# Nanobody design against a Methanobrevibacter methyltransferase

The target was a SAM-dependent methyltransferase from Methanobrevibacter, possibly a single domain of it, and the binder was a nanobody. All structures and effects on binding described here came from computation, not experiment.

Target sequence: MNNKSFWNRYASVYDKIIGNKINNNEMFNFILKYTGKDDRLIEAACGTGAFTCLLSPNLGEIIAFDYSEEMVKKAKNKTKNLNNVEVSVGDLNNINYEDNYFDVALAANVLHLLDKPETAISELTRVVKDNGILILPTYVKGNTFQRLMLKTLKLFIFESNEWSKNEYLCFLKNHDLEILDYDVFNAGQPLCVAIIKNSK

Starting nanobody, numbered sequentially along the chain: QVQLQESGGGSVQAGGSLRLSCVASGSITSIAFMDWYRQAPGKQRELVAGIFYGGVALYGDFVKGRFTISRDNAKNTVYLQMDSLKPEDTAVYYCAALQRIGGRGSRRYWGHGTQVTVSS

Computed backbone of the complex, before any changes:
């Protein structure tokens, strides 16, 4: 997230364009191969809670956070009837939990926005148990129309990366992340979901 | 268990080509991803190229179209075709494989490496 006030201002539009399109049964089933019903999951950059709502029925607990107060407000409202979900304002570069507290981390569509993704990766790997899982979905280059839509949205935030699938997976490998599996799903745009084995 | 054996390294003049091979043997079911790393003296190991079982390839940024990874699943072998070699490509090249063991289980294997030397 390059501009907190941009995301605070456009949270509702984001939810309509991106959030509603991640409800994909194939993607859900893919993710569930790597989660367990008693898992404690941390969700970094949860946005308006689309993944949160999708996953909560199949997990023990979700602790979700976003840097944007407006995103958190919408996520709290969307998750208000889920008794295993907590949503708060937080910072991916400084996760206020002890080492090895979580079974799984989810961080969707965030790493490509960070100036120093190394800090965020270090925090995610720190709080997740050895042999735990990181789930790292990100939108990757689609067709020309999809790319034009992304550039339009980015006109209000400063320069950010627009990755091909190859560039994204290589980025993960170059940060010493062990890719256990991946697949690409149609979520309005191609969404590459990488499953990372957390080895410490 | 899985054993990885690299071959095809050696010395070549700048602008030349080499083809590396890595053969996987042993309990080779469920190998999802095989890749090549390199490590030059005094440098950190870096990804050169990787290939998923289904044929999707990844390349490190420095490759810039000069190298091509391919996989022969029947022989459990990956190849790295290295063209337009430069002196900075001089390194030990290591084959690696990731085996899925079901659910969250995985195991990573490394070869012993093969030396590639590119002279000016």
């Amino acid at each position: 997230m390059n501009n907190k006030s941009f995301w605070n201002r456009y949270a509702s539009v984001y939810d309509k364009i991106i959030g509603n399109k991640i409800n994909n049964n194939e993607m859900f089933n893919f993710i569930l191969k790597y989660t367990g019903k008693d898992d404690r999951l941390i969700e970094a950059a949860c946005g308006t809670g689309a993944f949160t709502c999708l996953l909560s029925p199949n997990l023990g607990e979700i602790i979700a956070f976003d840097y944007s107060e407006e995103m958190v407000k919408k996520a709290k409202n969307k998750t208000k009837n889920l008794n295993n979900v907590e949503v708060s304002v937080g910072d991916l570069n400084n996760i206020n939990y002890e080492d090895n507290y979580f079974d799984v981390a989810l961080a969707a569509n965030v790493l490509h926005l960070l100036d120093k993704p190394e800090t965020a990766i270090s925090e995610l790997t720190r709080v997740v148990k050895d042999n735990g899982i990181l789930i790292l979905p990100t939108y990757v280059k689609g067709n020309t129309f999809q790319r034009l839509m992304l550039k339009t949205l980015k006109l209000f935030i400063f320069e950010s990366n627009e990755w091909s699938k190859n560039e994204y997976l290589c980025f993960l490998k170059n940060h010493d992340l062990e890719i256990l599996d991946y697949d690409v799903f149609n979520a309005g745009q191609p969404l590459c979901v990488a499953i990372i084995k957390n080895s410490k | 268990q899985v054993q990885l054996q690299e071959s095809g390294g050696g010395s070549v003049q700048a602008g030349g080509s080499l083809r590396l091979s890595c053969v996987a043997s042993g309990s080779i079911t469920s190998i999802a991803f095989m890749d090549w790393y390199r490590q030059a003296p005094g440098k950190q190991r870096e990804l050169v190229a990787g290939i998923f079982y289904g044929g999707v390839a990844l390349y490190g940024d420095f490759v810039k179209g000069r190298f091509t990874i391919s996989r022969d699943n029947a022989k459990n072998t990956v190849y790295l075709q290295m063209d337009s070699l430069k002196p900075e490509d001089t390194a030990v090249y290591y084959c690696a494989a990731l085996q899925r063991i079901g659910g969250r289980g995985s195991r990573r294997y490394w070869g012993h490496g093969t030396q590639v030397t590119v002279s000016s």

The site spanned a target helix carrying K165, L169 and K173, a loop with E178 and I179, strand residues L180, D181, Y182 and K197, and a patch around Y34 and D39. The nanobody's D35, Y37 and L47 surrounded target K173, its CDR2 lay against the helix, and its CDR3 reached across the strands. Each mutant was made from, and compared with, the best design so far, called the working design.

## 1. Positions 33 and 58

The changes were F to L at position 33 in CDR1 and L to F at position 58 in CDR2. F33 had rested on target K173, and L58 on target N166 and L169. Carrying both, the modelled complex appeared less stable than the starting design, which was retained. No reliable pose emerged, so the cause was unclear.

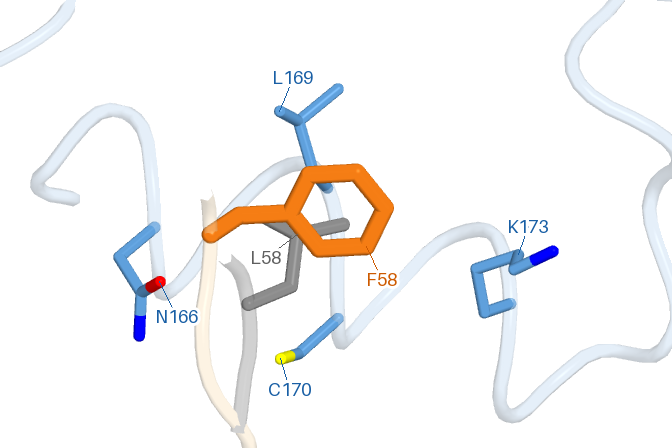
L to F at position 58 near target N166, L169, C170 and K173, with the old side chain gray, the new one orange and target residues blue. Here and below, any dashes link polar atoms that lie close in one sampled model; the text follows the consensus of the predictions, so the two can differ.

## 2. Position 56

V to D at position 56 replaced a CDR2 valine that only grazed target K165 and Y182. The mutant was predicted to bind more strongly and became the working design. D56 formed a salt bridge with K165 and a hydrogen bond with Y182. A carboxylate probably suited these polar partners better than valine, which could make neither bond.

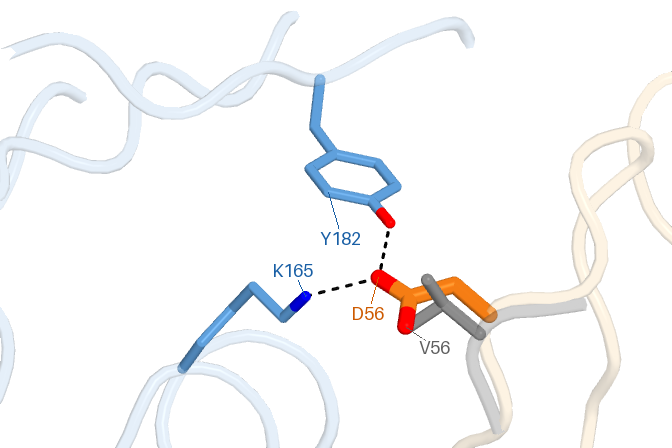
V to D at position 56, with target K165 and Y182.

## 3. Positions 33 and 105

This mutant combined F to L at position 33 with G to D at position 105 in CDR3. F33 by now had no steady contact, and G105 brushed target L180 and K197. In silico, affinity improved greatly, and both changes were carried forward.

L33 only skimmed target K173, and D105 target K197. Elsewhere, binder L58 gained packing on target C170, and the backbone of binder Y59 bonded to target N174. The nanobody may have settled better against the helix, but neither change could be credited alone.

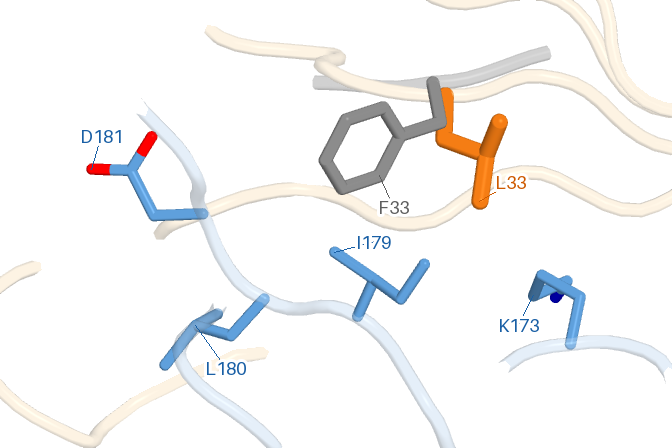
F to L at position 33, with target K173, I179, L180 and D181.

## 4. Positions 32, 57 and 106

The changes were A to S at position 32, A to L at position 57 and S to A at position 106. A32 had no steady contact, A57 grazed target N166 and C170, and S106 hydrogen-bonded to target K197. Together they produced tighter predicted binding and entered the working design.

S32 and L57 added no contacts. A106 bonded to K197 through its backbone, suggesting that the hydroxyl was dispensable, and binder R100 gained a hydrogen bond to target Y34. Individual contributions remained unresolved.

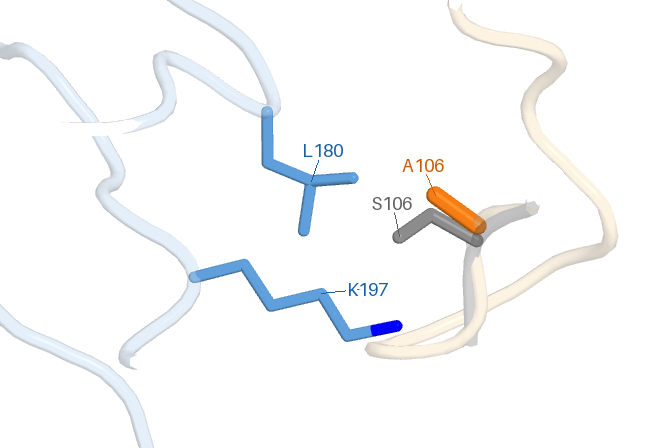
S to A at position 106, with target L180 and K197.

## 5. Positions 56, 58 and 108

This mutant carried D to N at position 56, L to I at position 58 and R to K at position 108. D56 had bonded to target K165 and Y182, L58 had covered target L169, C170 and K173, and R108 had paired with target E178. The predicted advantage lay heavily with the working design.

N56 merely packed on Y182, I58 kept only L169, and K108 touched E178 without a salt bridge. Binder Y37 also lost its bond to K173. Though conservative, the changes removed two salt bridges, a plausible cause of the decline.

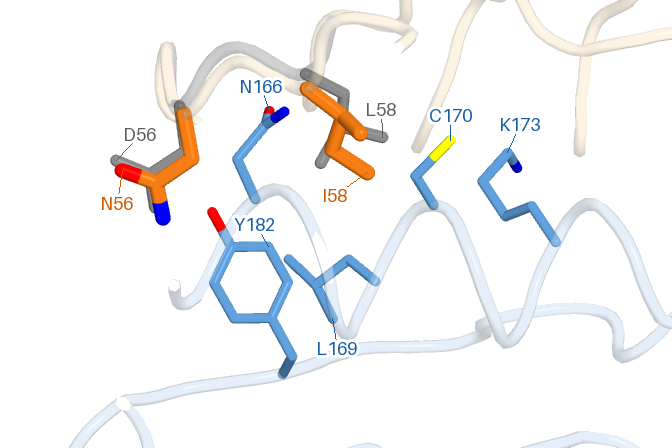
L to I at position 58 and D to N at position 56, with the old binder overlaid on the new pose beside target N166, L169, C170, K173 and Y182.

## 6. Positions 98, 100 and 103

CDR3 received L to F at position 98, R to F at position 100 and G to L at position 103. L98 had packed on target E178, R100 had engaged target Y34, L180 and D181, and G103 had grazed target Y34 and L180. The modelled complex appeared far less stable, and the mutant was dropped. Its pose was too uncertain to interpret, although phenylalanine could not have reproduced the salt bridge from R100 to D181.

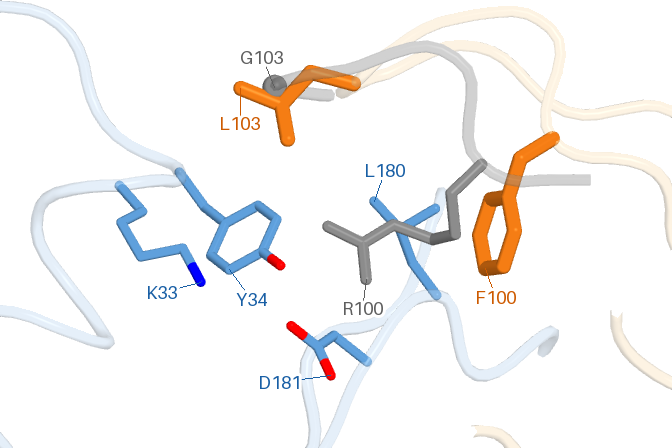
G to L at position 103 and R to F at position 100, with target K33, Y34, L180 and D181.

## 7. Positions 52, 100 and 103

The changes were F to I at position 52, R to N at position 100 and G to I at position 103. F52 had lain across target I179 and Y182, while R100 and G103 sat as before. The mutant was expected to bind much less strongly and was set aside.

I52 kept only Y182, and N100 scarcely reached target L180, losing the bonds to Y34 and D181. I103 packed on target Y34, but this and new contacts elsewhere apparently could not offset the shorter reach at positions 52 and 100.

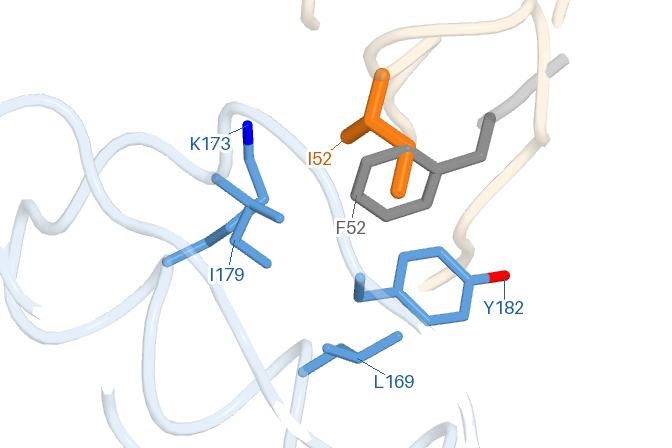
F to I at position 52, with target L169, K173, I179 and Y182.

## 8. Position 106

A to L at position 106 enlarged a residue whose backbone bonded to target K197. Computed affinity declined sharply, so alanine stayed. L106 packed on target L180 and K197, but the backbone bond disappeared. The larger side chain probably displaced the loop, at a cost that extra packing did not repay.

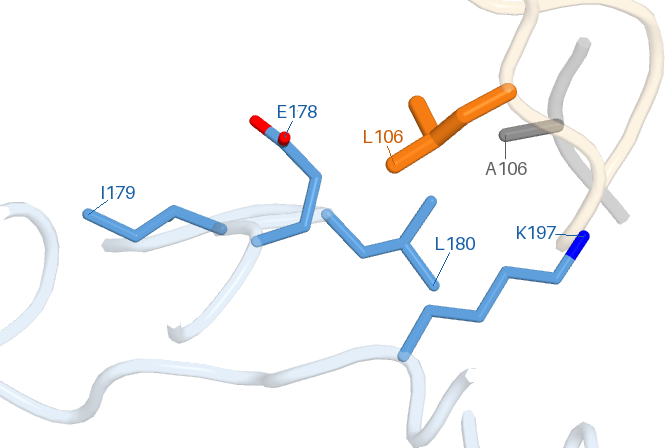
A to L at position 106, with target E178, I179, L180 and K197.

## 9. Positions 33, 56 and 106

This mutant combined L to F at position 33, D to I at position 56 and A to S at position 106. L33 had skimmed target K173 and E178, D56 had held target K165 and Y182, and A106 had bonded to target K197. The combination produced much looser predicted binding and was discarded.

F33 packed on target I179, and S106 added side-chain bonds to E178 and K197. However, I56 lost both polar bonds, and binder Y37 released K173. These losses probably outweighed the gains.

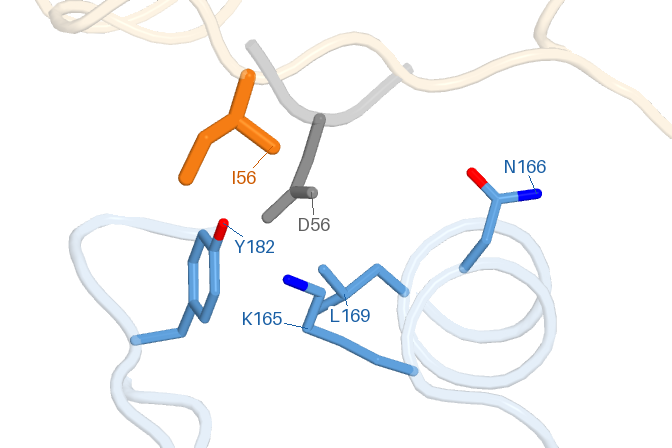
D to I at position 56, with target K165, N166, L169 and Y182.

## 10. Positions 57 and 58

The changes were L to T at position 57 and L to I at position 58. L57 had brushed target N166 and C170, and L58 had packed on target L169, C170 and K173. Predicted binding favored the working design.

T57 grazed only N166, and I58 lost K173. Farther away, binder F52 left target I179, and binder R100 lost its salt bridge to target D181. The pair may have shifted the whole nanobody.

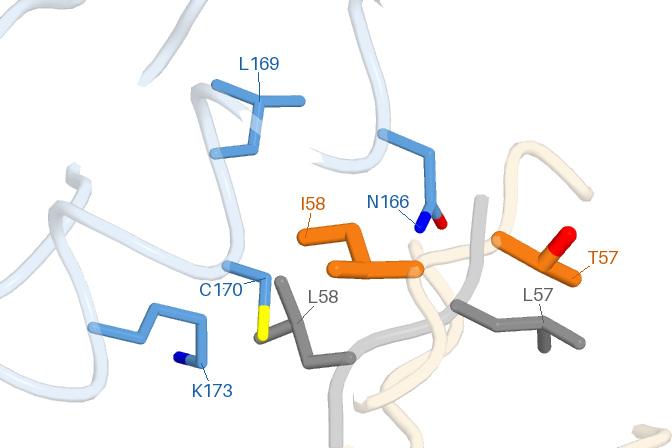
L to I at position 58 and L to T at position 57, with target N166, L169, C170 and K173.

## 11. Positions 103, 104 and 108

CDR3 received G to R at position 103, R to L at position 104 and R to S at position 108. G103 had made little contact. R104 had bonded to target D39 and the backbone of target Y34 while packing on target I133, and R108 had paired with target E178. The modelled complex appeared far less stable, and the working design stood.

R103 reached the backbone of target K33, but L104 only packed on Y34, and S108 hardly met E178. Binder R100 also lost target D181. Losing all three CDR3 salt bridges was the likely cause.

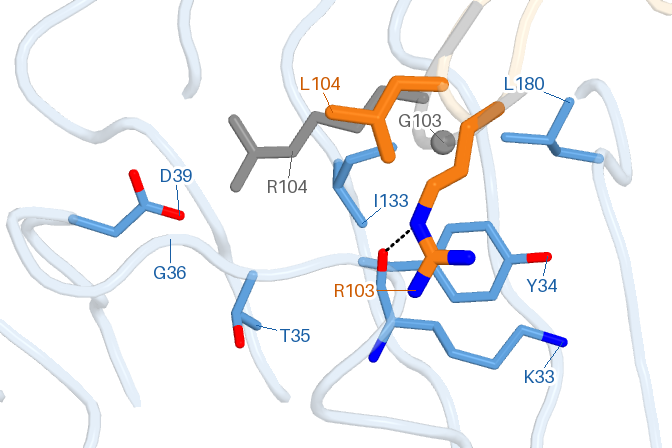
R to L at position 104 and G to R at position 103, with target K33, Y34, T35, G36, D39, I133 and L180.

## 12. Positions 52 and 59

This mutant carried F to Y at position 52 and Y to F at position 59. F52 had packed on target I179 and Y182, and the backbone of Y59 had bonded to target N174. It was predicted to bind less strongly and was not kept.

Y52 lost I179, the backbone of F59 bonded to target N166 instead, and binder D61 came near the like-charged target E167. CDR2 seemed to have slipped along the helix, though either change could have been responsible.

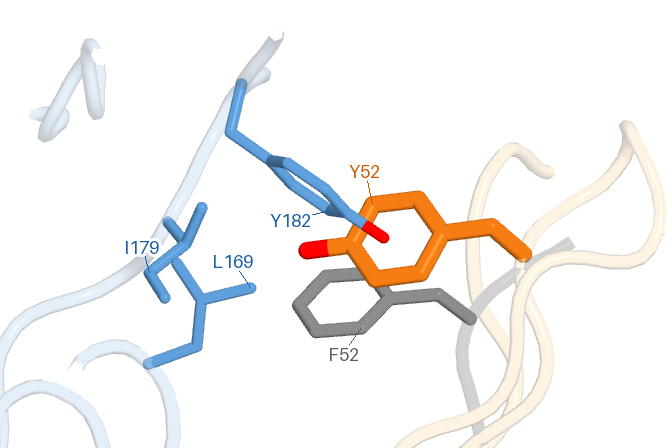
F to Y at position 52, with target L169, I179 and Y182.

## 13. Position 56

D to Y at position 56 replaced the carboxylate bonded to target K165 and Y182. In silico, affinity declined, so aspartate stayed. Y56 packed on target K165, L169 and Y182 and bonded to the backbone of target N166, while binder F52 lost target I179. Broader contact apparently could not replace the charge pairing, consistent with the earlier mutants carrying V, N or I here.

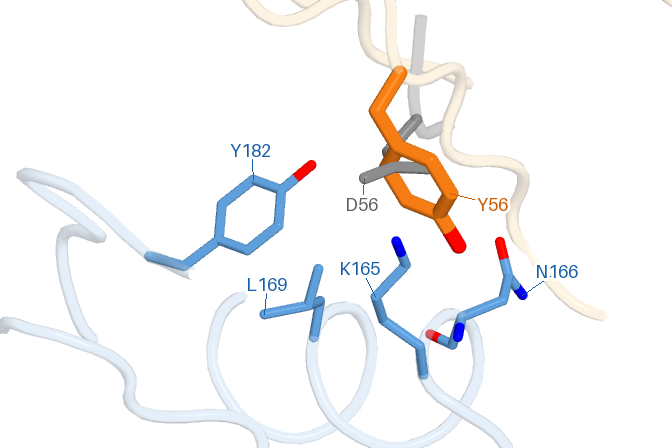
D to Y at position 56, with target K165, N166, L169 and Y182.

## 14. Positions 57 and 100

The changes were L to I at position 57, which had grazed target N166 and C170, and R to N at position 100, which had engaged target Y34, L180 and D181. They produced looser predicted binding and were dropped.

I57 brushed only N166. N100 packed on L180 and bonded to its backbone but lost Y34 and D181. Arginine's length and charge probably mattered, although that change was never isolated.

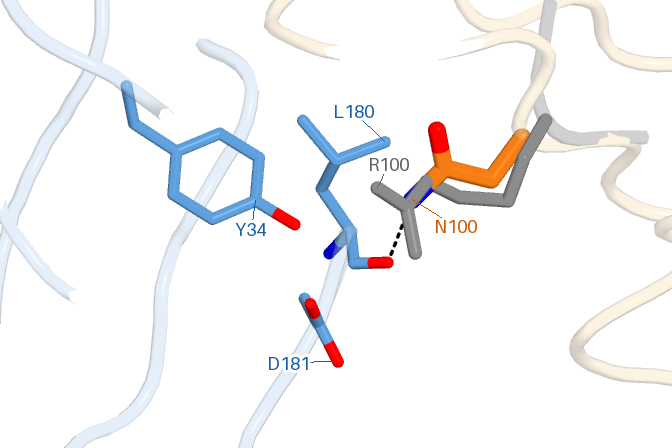
R to N at position 100, with target Y34, L180 and D181.

## 15. Positions 33 and 58

This mutant combined L to S at position 33 with L to I at position 58. L33 had skimmed target K173 and E178, and L58 had covered target L169, C170 and K173. Predicted binding was about a tie, and the working design was retained.

S33 grazed K173, and I58 traded C170 for target N166. Binder Y37 lost its bond to K173, while binder R45 gained a salt bridge with target D176. Isoleucine therefore seemed tolerable here, suggesting that it alone did not explain the earlier declines.

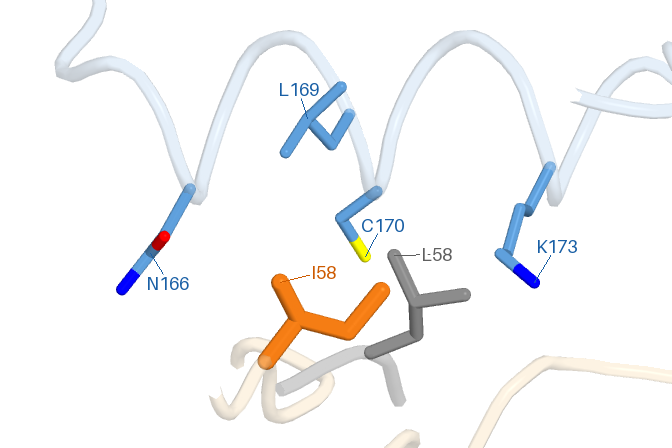
L to I at position 58, with target N166, L169, C170 and K173.

## The resulting design and what the target favors

The best design was mutant 4, which had a confidently modelled interface and was predicted to bind far better than the start. It carried S32, L33, D56, L57, D105 and A106.

Final sequence: QVQLQESGGGSVQAGGSLRLSCVASGSITSISLMDWYRQAPGKQRELVAGIFYGGDLLYGDFVKGRFTISRDNAKNTVYLQMDSLKPEDTAVYYCAALQRIGGRDARRYWGHGTQVTVSS

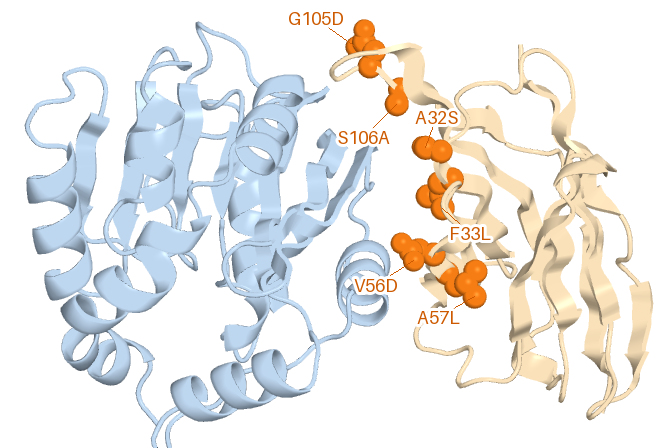
The final complex, with the target pale blue, the nanobody pale orange and side chains differing from the start as orange spheres.

The predictions favored charge pairing around a compact nonpolar patch. Single changes gave the clearest evidence: aspartate at binder position 56, facing target K165 and Y182, and a small residue at position 106, whose backbone could meet target K197.

Combined changes supported keeping binder R100, R104 and R108 opposite target D181, D39 and E178. They also favored binder F52 on target I179 and Y182, and an aliphatic residue at position 58 over target L169. Binder D35, Y37 and L47 held target K173 but were never varied.

The predictions argued against neutralizing those charges or enlarging position 106. More tentatively, they disfavored phenylalanine at positions 33 and 58 and bulky replacements for binder G103. Added packing did not rescue the mutants that gave up these salt bridges or the backbone bond to target K197.